User: How can an antibody grip a surface where oily side chains lie among acidic and basic ones? The target is a carrier domain-containing protein from a Clostridiales bacterium.

Target: MTRRELMERICEITREATGAALSETESLKESGLDSLALVTVIAGIEERFGFFFRDDDLDPERLTTLEALAEITEKYI

Starting antibody Fv: VH: QVQLQQSGPELVKPGASVKISCKASGYTFTDHSMSWVKQRPGEGPEWIGRIFIYFDHTSSTGKFKDKATLTADKSSNTAYIHLSSLTSEDSAVYFCAREEAGIGLDYWGQGTTLTVSS VL: DIQMTQSPASLSASVGEAVTITCRLSENVEDYLAWYQQKQGKSPQLLVYRASNLYEGVPSRFSGSGSGTQFSLKINSLQPEDFGTYYCQHSGRGPLTFGGGTKLEIK

The two are predicted to dock like this:
């Protein structure tokens, strides 16, 4: 799976879970994801790809953009 | 000085539910995740899942997904595990353990013995 | 699922000897492997994290090594307080999975 394909899958998960449309250029917060919505997306990624984020990857300073989510997710798939 | 103090032993009947508490002190509760571990007599530890306190996000293995619910109360620095539909297979010692990011389960509670008897 | 085999299941050794315990996995977990010691009636205690890092306060006679699919814990110059059960634990896909354990008896 390419980085582009993974980002598209995360966008799909986000729309299904929260209704938000993620931007490649804006932060997740600027795309309308509040803290509760972010947790829902994190859980959706875990379920879709069959892994659990490790403690050191669930960092508010790192979980800021669609590309950051994809980069971290790639470590597990 | 980090401490995790668990609630006392529980004796319950099959089919009941139980809630075990883990009160944390000596650190910023929201800076860490809390794991729960089951250990039956003569067996190794079995990880149930964890709650990321800051995010209020839980991850539990498939075996425990419908058995255990992990929660936390930030105002009292207390984590909880809720075990439902208890059977004799749930009889074990249950530990809470703090996770230090990038390290592991560095501080553990003293354990809570759960006995499910008919 | 990542299969994990810890060996030996038990061993006996004399004070002053060295022992090695191994943990083998069916899949590469990089260095996401830890070692714990558990004495009877007590909670586990962290010894080694990320394969080879000694947790603070753990005596230097303990050392961890390995990466990927095979890992070892070595205890040099066994002391009477080292008896108990040792567990490896990986977090390759996130879940913290413990090995079957190695019971170390001092003779």
């Amino acid at each position: 799976m390419t980085r582009r394909e993974l980002m598209e899958r995360i966008c799909e998960i986000t729309r299904e879970a929260t209704g938000a449309a993620l931007s490649e250029t804006e932060s997740l917060k600027e795309s309308g994801l509040d803290s509760l919505a972010l947790v829902t997306v994190i859980a959706g990624i875990e379920e879709r790809f069959g892994f659990f984020f490790r403690d050191d990857d669930l960092d508010p300073e790192r979980l800021t953009t669609l590309e950051a989510l994809a980069e971290i997710t790639e470590k597990y798939i | 000085q980090v401490q995790l103090q668990q609630s006392g032993p529980e004796l319950v009947k099959p089919g009941a539910s139980v809630k075990i508490s883990c009160k944390a002190s000596g650190y910023t509760f929201t800076d860490h995740s809390m794991s729960w571990v089951k250990q039956r007599p003569g067996e190794g530890p079995e990880w149930i899942g964890r709650i990321f306190i800051y995010f209020d996000h839980t991850s539990s293995t498939g075996k425990f997904k419908d058995k255990a619910t992990l929660t936390a109360d930030k105002s009292s620095n207390t984590a909880y595990i809720h075990l439902s539909s208890l059977t004799s297979e749930d009889s074990a010692v249950y530990f809470c353990a703090r996770e230090e990011a990038g390290i592991g389960l560095d501080y553990w509670g003293q354990g809570t013995t759960l006995t499910v008897s008919s | 699922d990542i299969q994990m085999t810890q060996s030996p299941a038990s061993l006996s050794a004399s004070v002053g000897e060295a022992v090695t315990i191994t943990c083998r996995l069916s899949e590469n977990v990089e260095d996401y492997l830890a070692w714990y010691q558990q004495k009877q009636g007590k909670s586990p205690q962290l010894l080694v994290y990320r394969a080879s890092n000694l947790y603070e306060g753990v005596p230097s006679r303990f050392s961890g090594s390995g990466s990927g699919t095979q890992f070892s814990l070595k205890i040099n110059s066994l002391q009477p307080e080292d008896f108990g059960t040792y567990y490896c634990q990986h977090s390759g896909r996130g879940p913290l999975t413990f090995g079957g354990g190695t019971k170390l008896e001092i003779k």

Reply: It must cover the hydrophobic groups while giving any charge it buries a partner. The structures and binding effects here, however plausible, are only predictions. Numbering runs sequentially along each chain.

User: What happens with heavy-chain Glu100 to Lys and light-chain Arg93 to Phe? The glutamate grazes target Asp55, and the arginine's backbone hydrogen-bonds to target Phe52.

Reply: Predicted binding is sharply reduced. No reliable complex emerges, and either substitution could be responsible, so the start remains the working design.

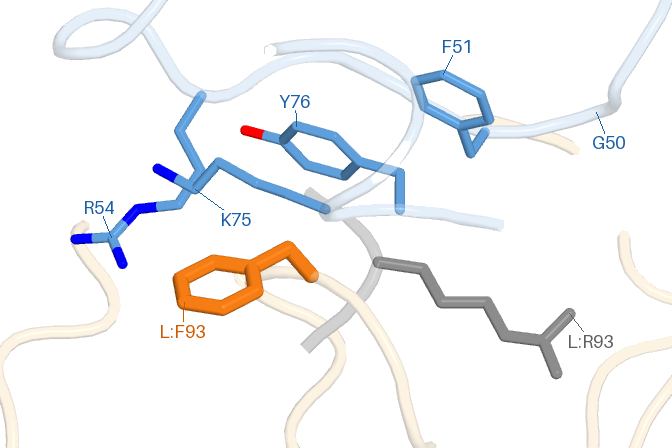
Light-chain Arg93 to Phe near target Phe51 and Tyr76, with the old side chain gray, the new orange and the target blue. Here and below, any dashes link polar atoms that lie close in one sampled model; only those that persist from model to model count as bonds in the text.

User: Consider heavy-chain Ser33 to Asn, Arg50 to His and Phe52 to Pro, with light-chain Ser91 to Gly. The originals contact target Asp55, the Phe53 backbone, Arg54/Asp55/Leu58 and Arg54, respectively.

Reply: The calculation disfavors this mutant. The antibody docks differently: Asn33 bonds to target Phe49's backbone, His50 skims target Tyr76 and Ile77, and Pro52 and Gly91 lack lasting contacts. Removing several anchors together probably allows the shift.

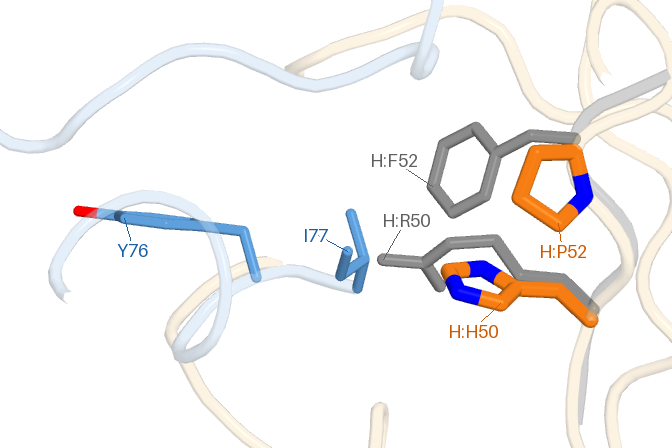
Heavy-chain Phe52 to Pro and Arg50 to His by target Tyr76 and Ile77, with the old binder overlaid on the new pose.

User: And heavy-chain Phe55 to Ile with Thr58 to Val? The ring lies against target Val39, Leu58, Pro60 and Leu63; the threonine is off the interface.

Reply: Predicted binding is essentially unchanged, and neither is kept. Ile55 reaches only target Val39 and Val58 stays clear, suggesting the full ring is dispensable.

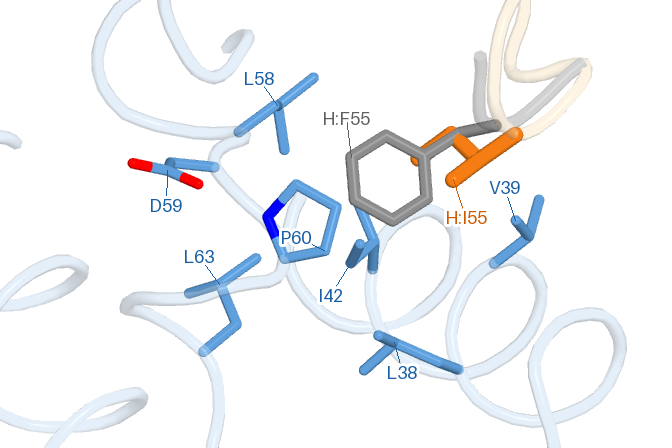
Heavy-chain Phe55 to Ile beside target Val39, Leu58 and Pro60.

User: What if heavy-chain Phe55 to Ile comes instead with Ile53 to Pro, at a position without target contact?

Reply: That is expected to hurt badly. The complex becomes uncertain. Since Ile55 is tolerated alongside Val58, proline is the likelier cause, perhaps distorting the CDR-H2 loop.

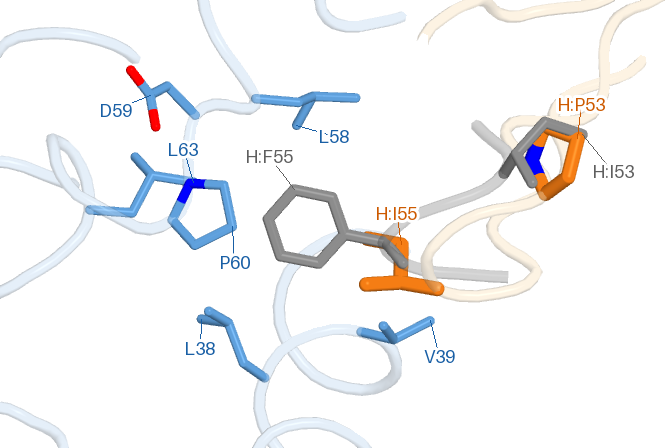
Heavy-chain Phe55 to Ile and Ile53 to Pro near target Val39 and Leu58.

User: How about light-chain Tyr32 to Lys and Arg93 to Thr? The tyrosine rests on and hydrogen-bonds to target Arg54; the arginine makes that backbone bond.

Reply: The modelled interface deteriorates severely, leaving no dependable arrangement. Lysine may repel target Arg54, though the threonine could also contribute.

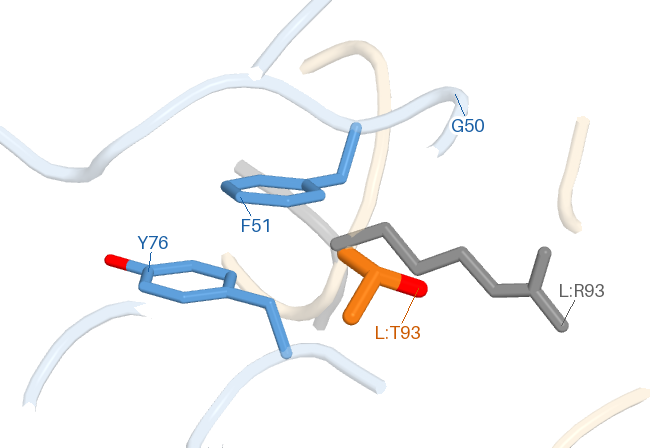
Light-chain Arg93 to Thr near target Gly50, Phe51 and Tyr76.

User: Heavy-chain Ser59 and light-chain Pro95 both touch target Phe52. What of Ser59 to Leu with Pro95 to Gly?

Reply: The pair is predicted to diminish binding. Leu59 still meets the ring, but Gly95 only brushes it, and light-chain Tyr32 loses its hydrogen bond to target Arg54. Glycine may offer less surface and loosen the loop.

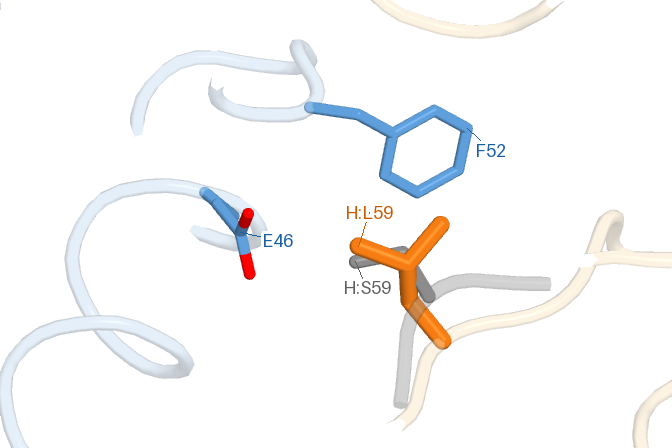
Heavy-chain Ser59 to Leu beside target Glu46 and Phe52.

User: Take heavy-chain Phe55 to His and Asp56 to Glu, plus light-chain Arg93 to Tyr and Pro95 to Ile. The heavy-chain pair covers or grazes target Val39; the light-chain pair contacts target Phe52.

Reply: This mutant is strongly disfavored by the calculation. Its placement is unresolved, but polar histidine may suit the oily Val39 patch poorly.

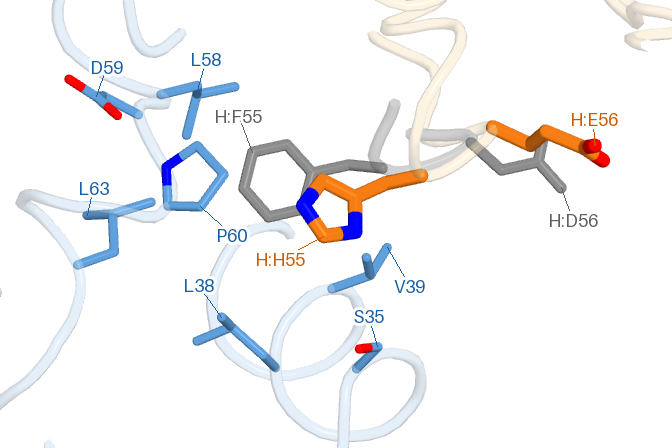
Heavy-chain Phe55 to His and Asp56 to Glu, overlaid on the earlier pose near target Val39 and Pro60.

User: What about heavy-chain Ser33 to Asn and Phe52 to Lys, with light-chain Tyr32 to Asp and Gly94 to Tyr? Ser33 bonds to target Asp55, both rings lean on target Arg54, and Gly94 skims target Phe52 and Arg54.

Reply: Predicted binding is reduced. There is no trustworthy complex to inspect; losing both rings around target Arg54 is one possible reason.

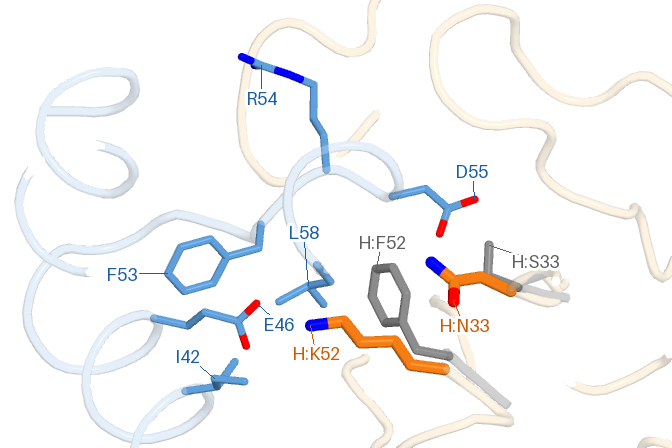
Heavy-chain Phe52 to Lys and Ser33 to Asn, overlaid on the earlier pose near target Arg54, Asp55 and Leu58.

User: And heavy-chain Phe55 to Arg, on the Val39 patch, with light-chain Ser91 to Gln, whose backbone bonds to target Arg54?

Reply: Together they are expected to hurt greatly. No binding mode is convincing. Arginine would put charge on a nonpolar patch, a plausible but unisolated cause.

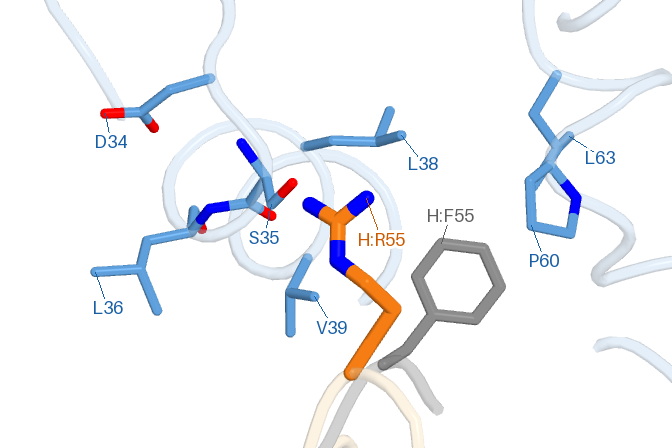
Heavy-chain Phe55 to Arg, overlaid on the earlier pose near target Leu38, Val39 and Leu63.

User: How do heavy-chain Arg50 to Asn and Glu100 to Asp fare? The arginine bonds to target Phe53's backbone, and the glutamate grazes target Asp55.

Reply: The modelled interface deteriorates. Neither replacement holds a contact, probably for lack of reach. Heavy-chain Phe52 and Ala101 also leave target Arg54 and Asp55, respectively, though new packing appears at target Leu38 and Tyr76.

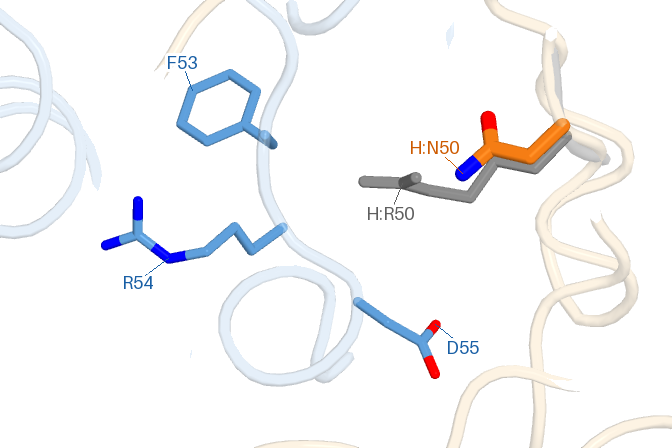
Heavy-chain Arg50 to Asn near target Phe53, Arg54 and Asp55.

User: Suppose heavy-chain Phe55 to Ile and Thr58 to Val join heavy-chain Ala101 to Ser and light-chain Gly92 to Glu. The alanine touches target Asp55 and Asp56; the glycine's backbone bonds to target Arg54.

Reply: This combination is predicted to boost binding and becomes the working design. Ser101 hydrogen-bonds to target Asp56, Glu92 adds a salt bridge with target Arg54, and Ile55 covers target Val39, Leu58 and Pro60. Light-chain Ser91 loses its backbone bond. Because Ile55 with Val58 makes little difference, the gain probably comes from the new polar partners, individually or together.

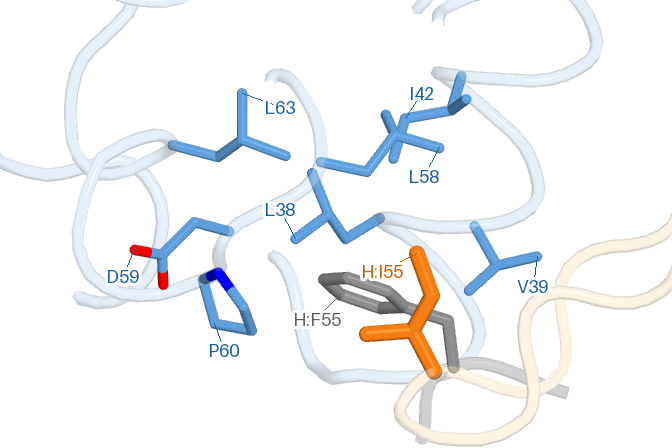
Heavy-chain Phe55 to Ile against target Val39, Leu58 and Pro60.

User: From there, what about heavy-chain Ser59 to Asn and light-chain Gly94 to Asp? Both are beside target Phe52, and the serine now bonds to target Glu46.

Reply: The calculation heavily disfavors them. Docking becomes unreliable, perhaps because larger polar groups crowd target Phe52.

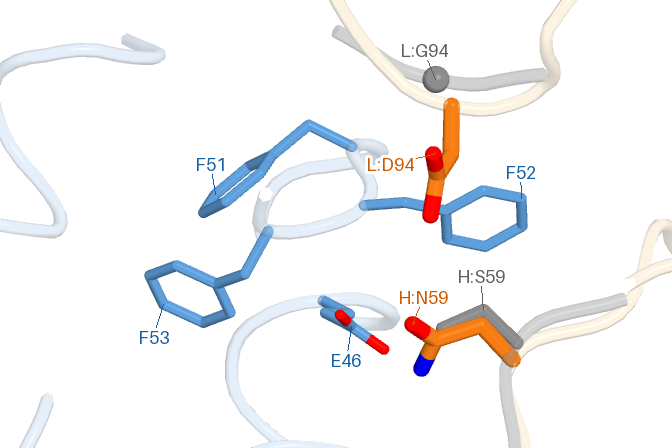
Heavy-chain Ser59 to Asn and light-chain Gly94 to Asp, overlaid on the earlier pose near target Glu46 and Phe52.

User: And heavy-chain His57 to Gly with light-chain Arg93 to Met? The histidine sits on target Val39, Ile42 and Ala43 and bonds to Glu46; the arginine now lies against target Tyr76.

Reply: Predicted binding is greatly reduced, with no well-defined complex. Glycine can supply neither histidine's packing nor its side-chain hydrogen bond, which may explain the loss.

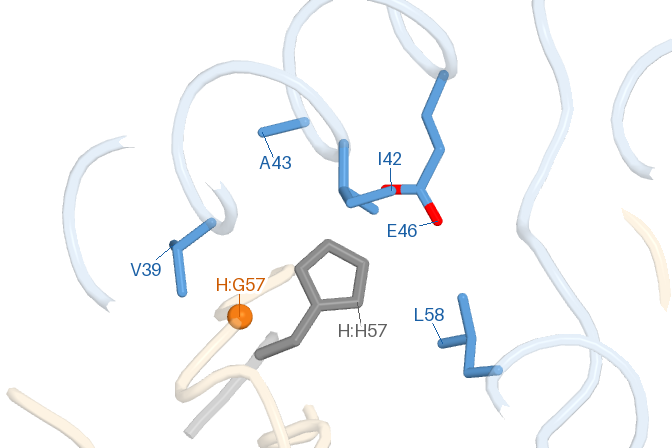
Heavy-chain His57 to Gly beside target Val39, Ile42, Ala43 and Glu46.

User: Neither heavy-chain Thr28 nor light-chain Leu96 consistently touches the target. What do Thr28 to Asn and Leu96 to Trp do?

Reply: The modelled interface improves, and both enter the working design. Trp96 spans target Phe52, Phe53 and Arg54, while heavy-chain Arg50 gains a salt bridge with target Glu46. Asn28 stays away, so the large indole filling a gap is the likelier explanation.

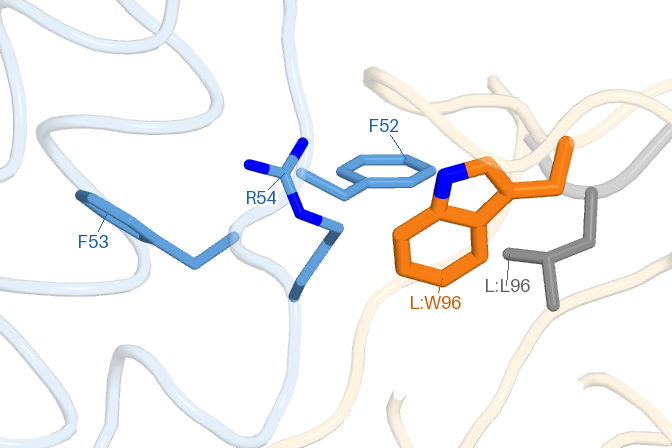
Light-chain Leu96 to Trp against target Phe52, Phe53 and Arg54.

User: Consider heavy-chain Arg50 to Leu, Phe52 to Arg, Ile55 to Lys and Ser59 to Asn. The originals contact target Glu46/Phe53/Asp55, Asp55/Leu58, the Val39 patch and Glu46/Phe52, respectively.

Reply: These are predicted to diminish binding drastically. No credible complex remains. Removing salt bridges while placing charges on hydrophobic surface probably mismatches both kinds of chemistry.

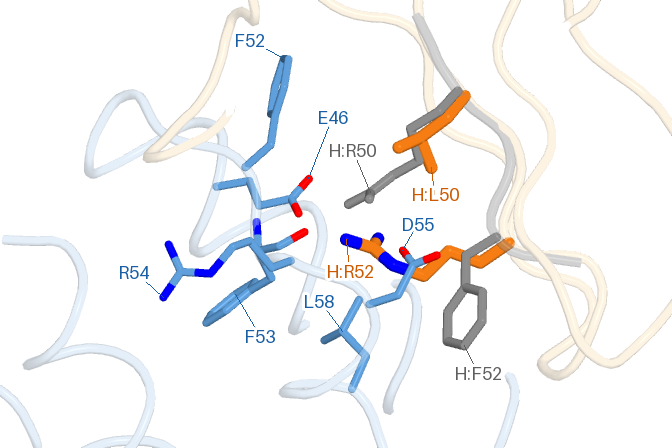
Heavy-chain Phe52 to Arg and Arg50 to Leu, overlaid on the earlier pose near target Glu46, Asp55 and Leu58.

User: What about heavy-chain Arg50 to Lys and Tyr54 to Arg, with light-chain Tyr32 to Lys and Arg93 to Leu? Arg50 bridges target Glu46 and Asp55; the others rest on target Pro60, Arg54 and Phe51/Tyr76, respectively.

Reply: They are expected to hurt considerably. Lys50 keeps only the Asp55 bridge, both tyrosine replacements disengage, and Leu93 makes just glancing contact. Light-chain Trp96 also leaves target Phe52 and Phe53. Lysine may lack the breadth that lets arginine serve several partners.

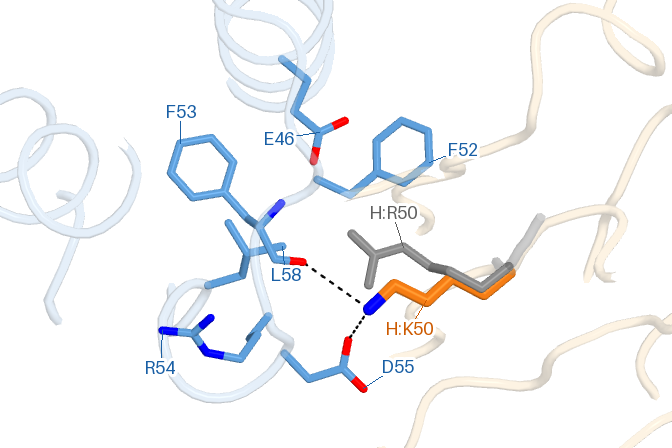
Heavy-chain Arg50 to Lys near target Glu46, Phe53 and Asp55.

User: And heavy-chain Asp56 to Ser with light-chain Tyr55 to Phe? The aspartate grazes target Val39, and the tyrosine is off the interface.

Reply: The pair is expected to help and is retained. Ser56 still only grazes, and Phe55 touches no target residue, so their own contacts don't explain it. Elsewhere, light-chain Gly94 gains a backbone bond with target Phe52, and heavy-chain Ser101 settles against target Asp56.

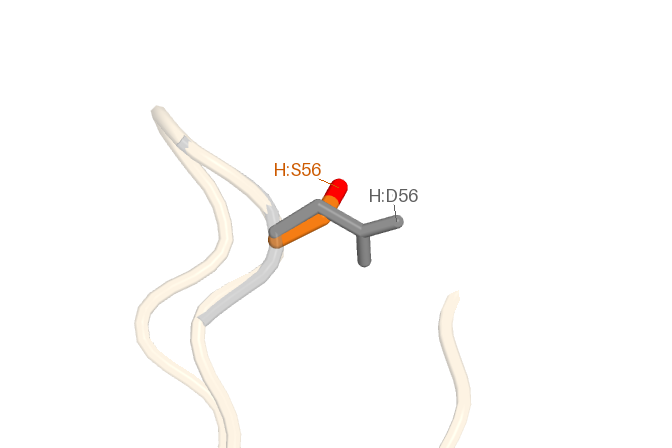
Heavy-chain Asp56 to Ser, with no target residue close enough to draw.

User: Which design is best overall?

Reply: This last one, with predicted binding greatly improved over the start. It carries heavy-chain Asn28, Ile55, Ser56, Val58 and Ser101, and light-chain Phe55, Glu92 and Trp96.

Final design: VH: QVQLQQSGPELVKPGASVKISCKASGYNFTDHSMSWVKQRPGEGPEWIGRIFIYISHVSSTGKFKDKATLTADKSSNTAYIHLSSLTSEDSAVYFCAREESGIGLDYWGQGTTLTVSS VL: DIQMTQSPASLSASVGEAVTITCRLSENVEDYLAWYQQKQGKSPQLLVYRASNLFEGVPSRFSGSGSGTQFSLKINSLQPEDFGTYYCQHSERGPWTFGGGTKLEIK

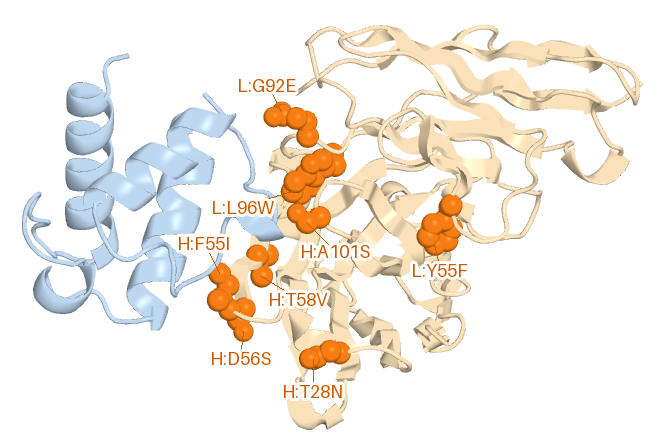
The final complex, with the target pale blue, the binder pale orange and changed side chains as orange spheres.

User: What does this target want from a binder?

Reply: The predictions favor enclosing target Phe52 with heavy-chain Trp47 and light-chain Pro95 and Trp96, while heavy-chain Ser59 and light-chain Gly94 stay small. Target Val39, Leu58 and Pro60 suit hydrophobic or aromatic side chains at heavy-chain 52, 54 and 55, with heavy-chain His57 combining packing and a bond to target Glu46.

Charges need partners: heavy-chain Arg50 for target Glu46 and Asp55, heavy-chain Ser33 and Ser101 hydrogen-bonding at target Asp55 and Asp56, and light-chain Glu92 and Tyr32 for target Arg54.

The calculations disfavor mutants that put charge on the oily patch, lysine near target Arg54 or proline in CDR-H2, or that replace heavy-chain Arg50 or light-chain Arg93. Since substitutions always come in groups, each individual preference remains an inference.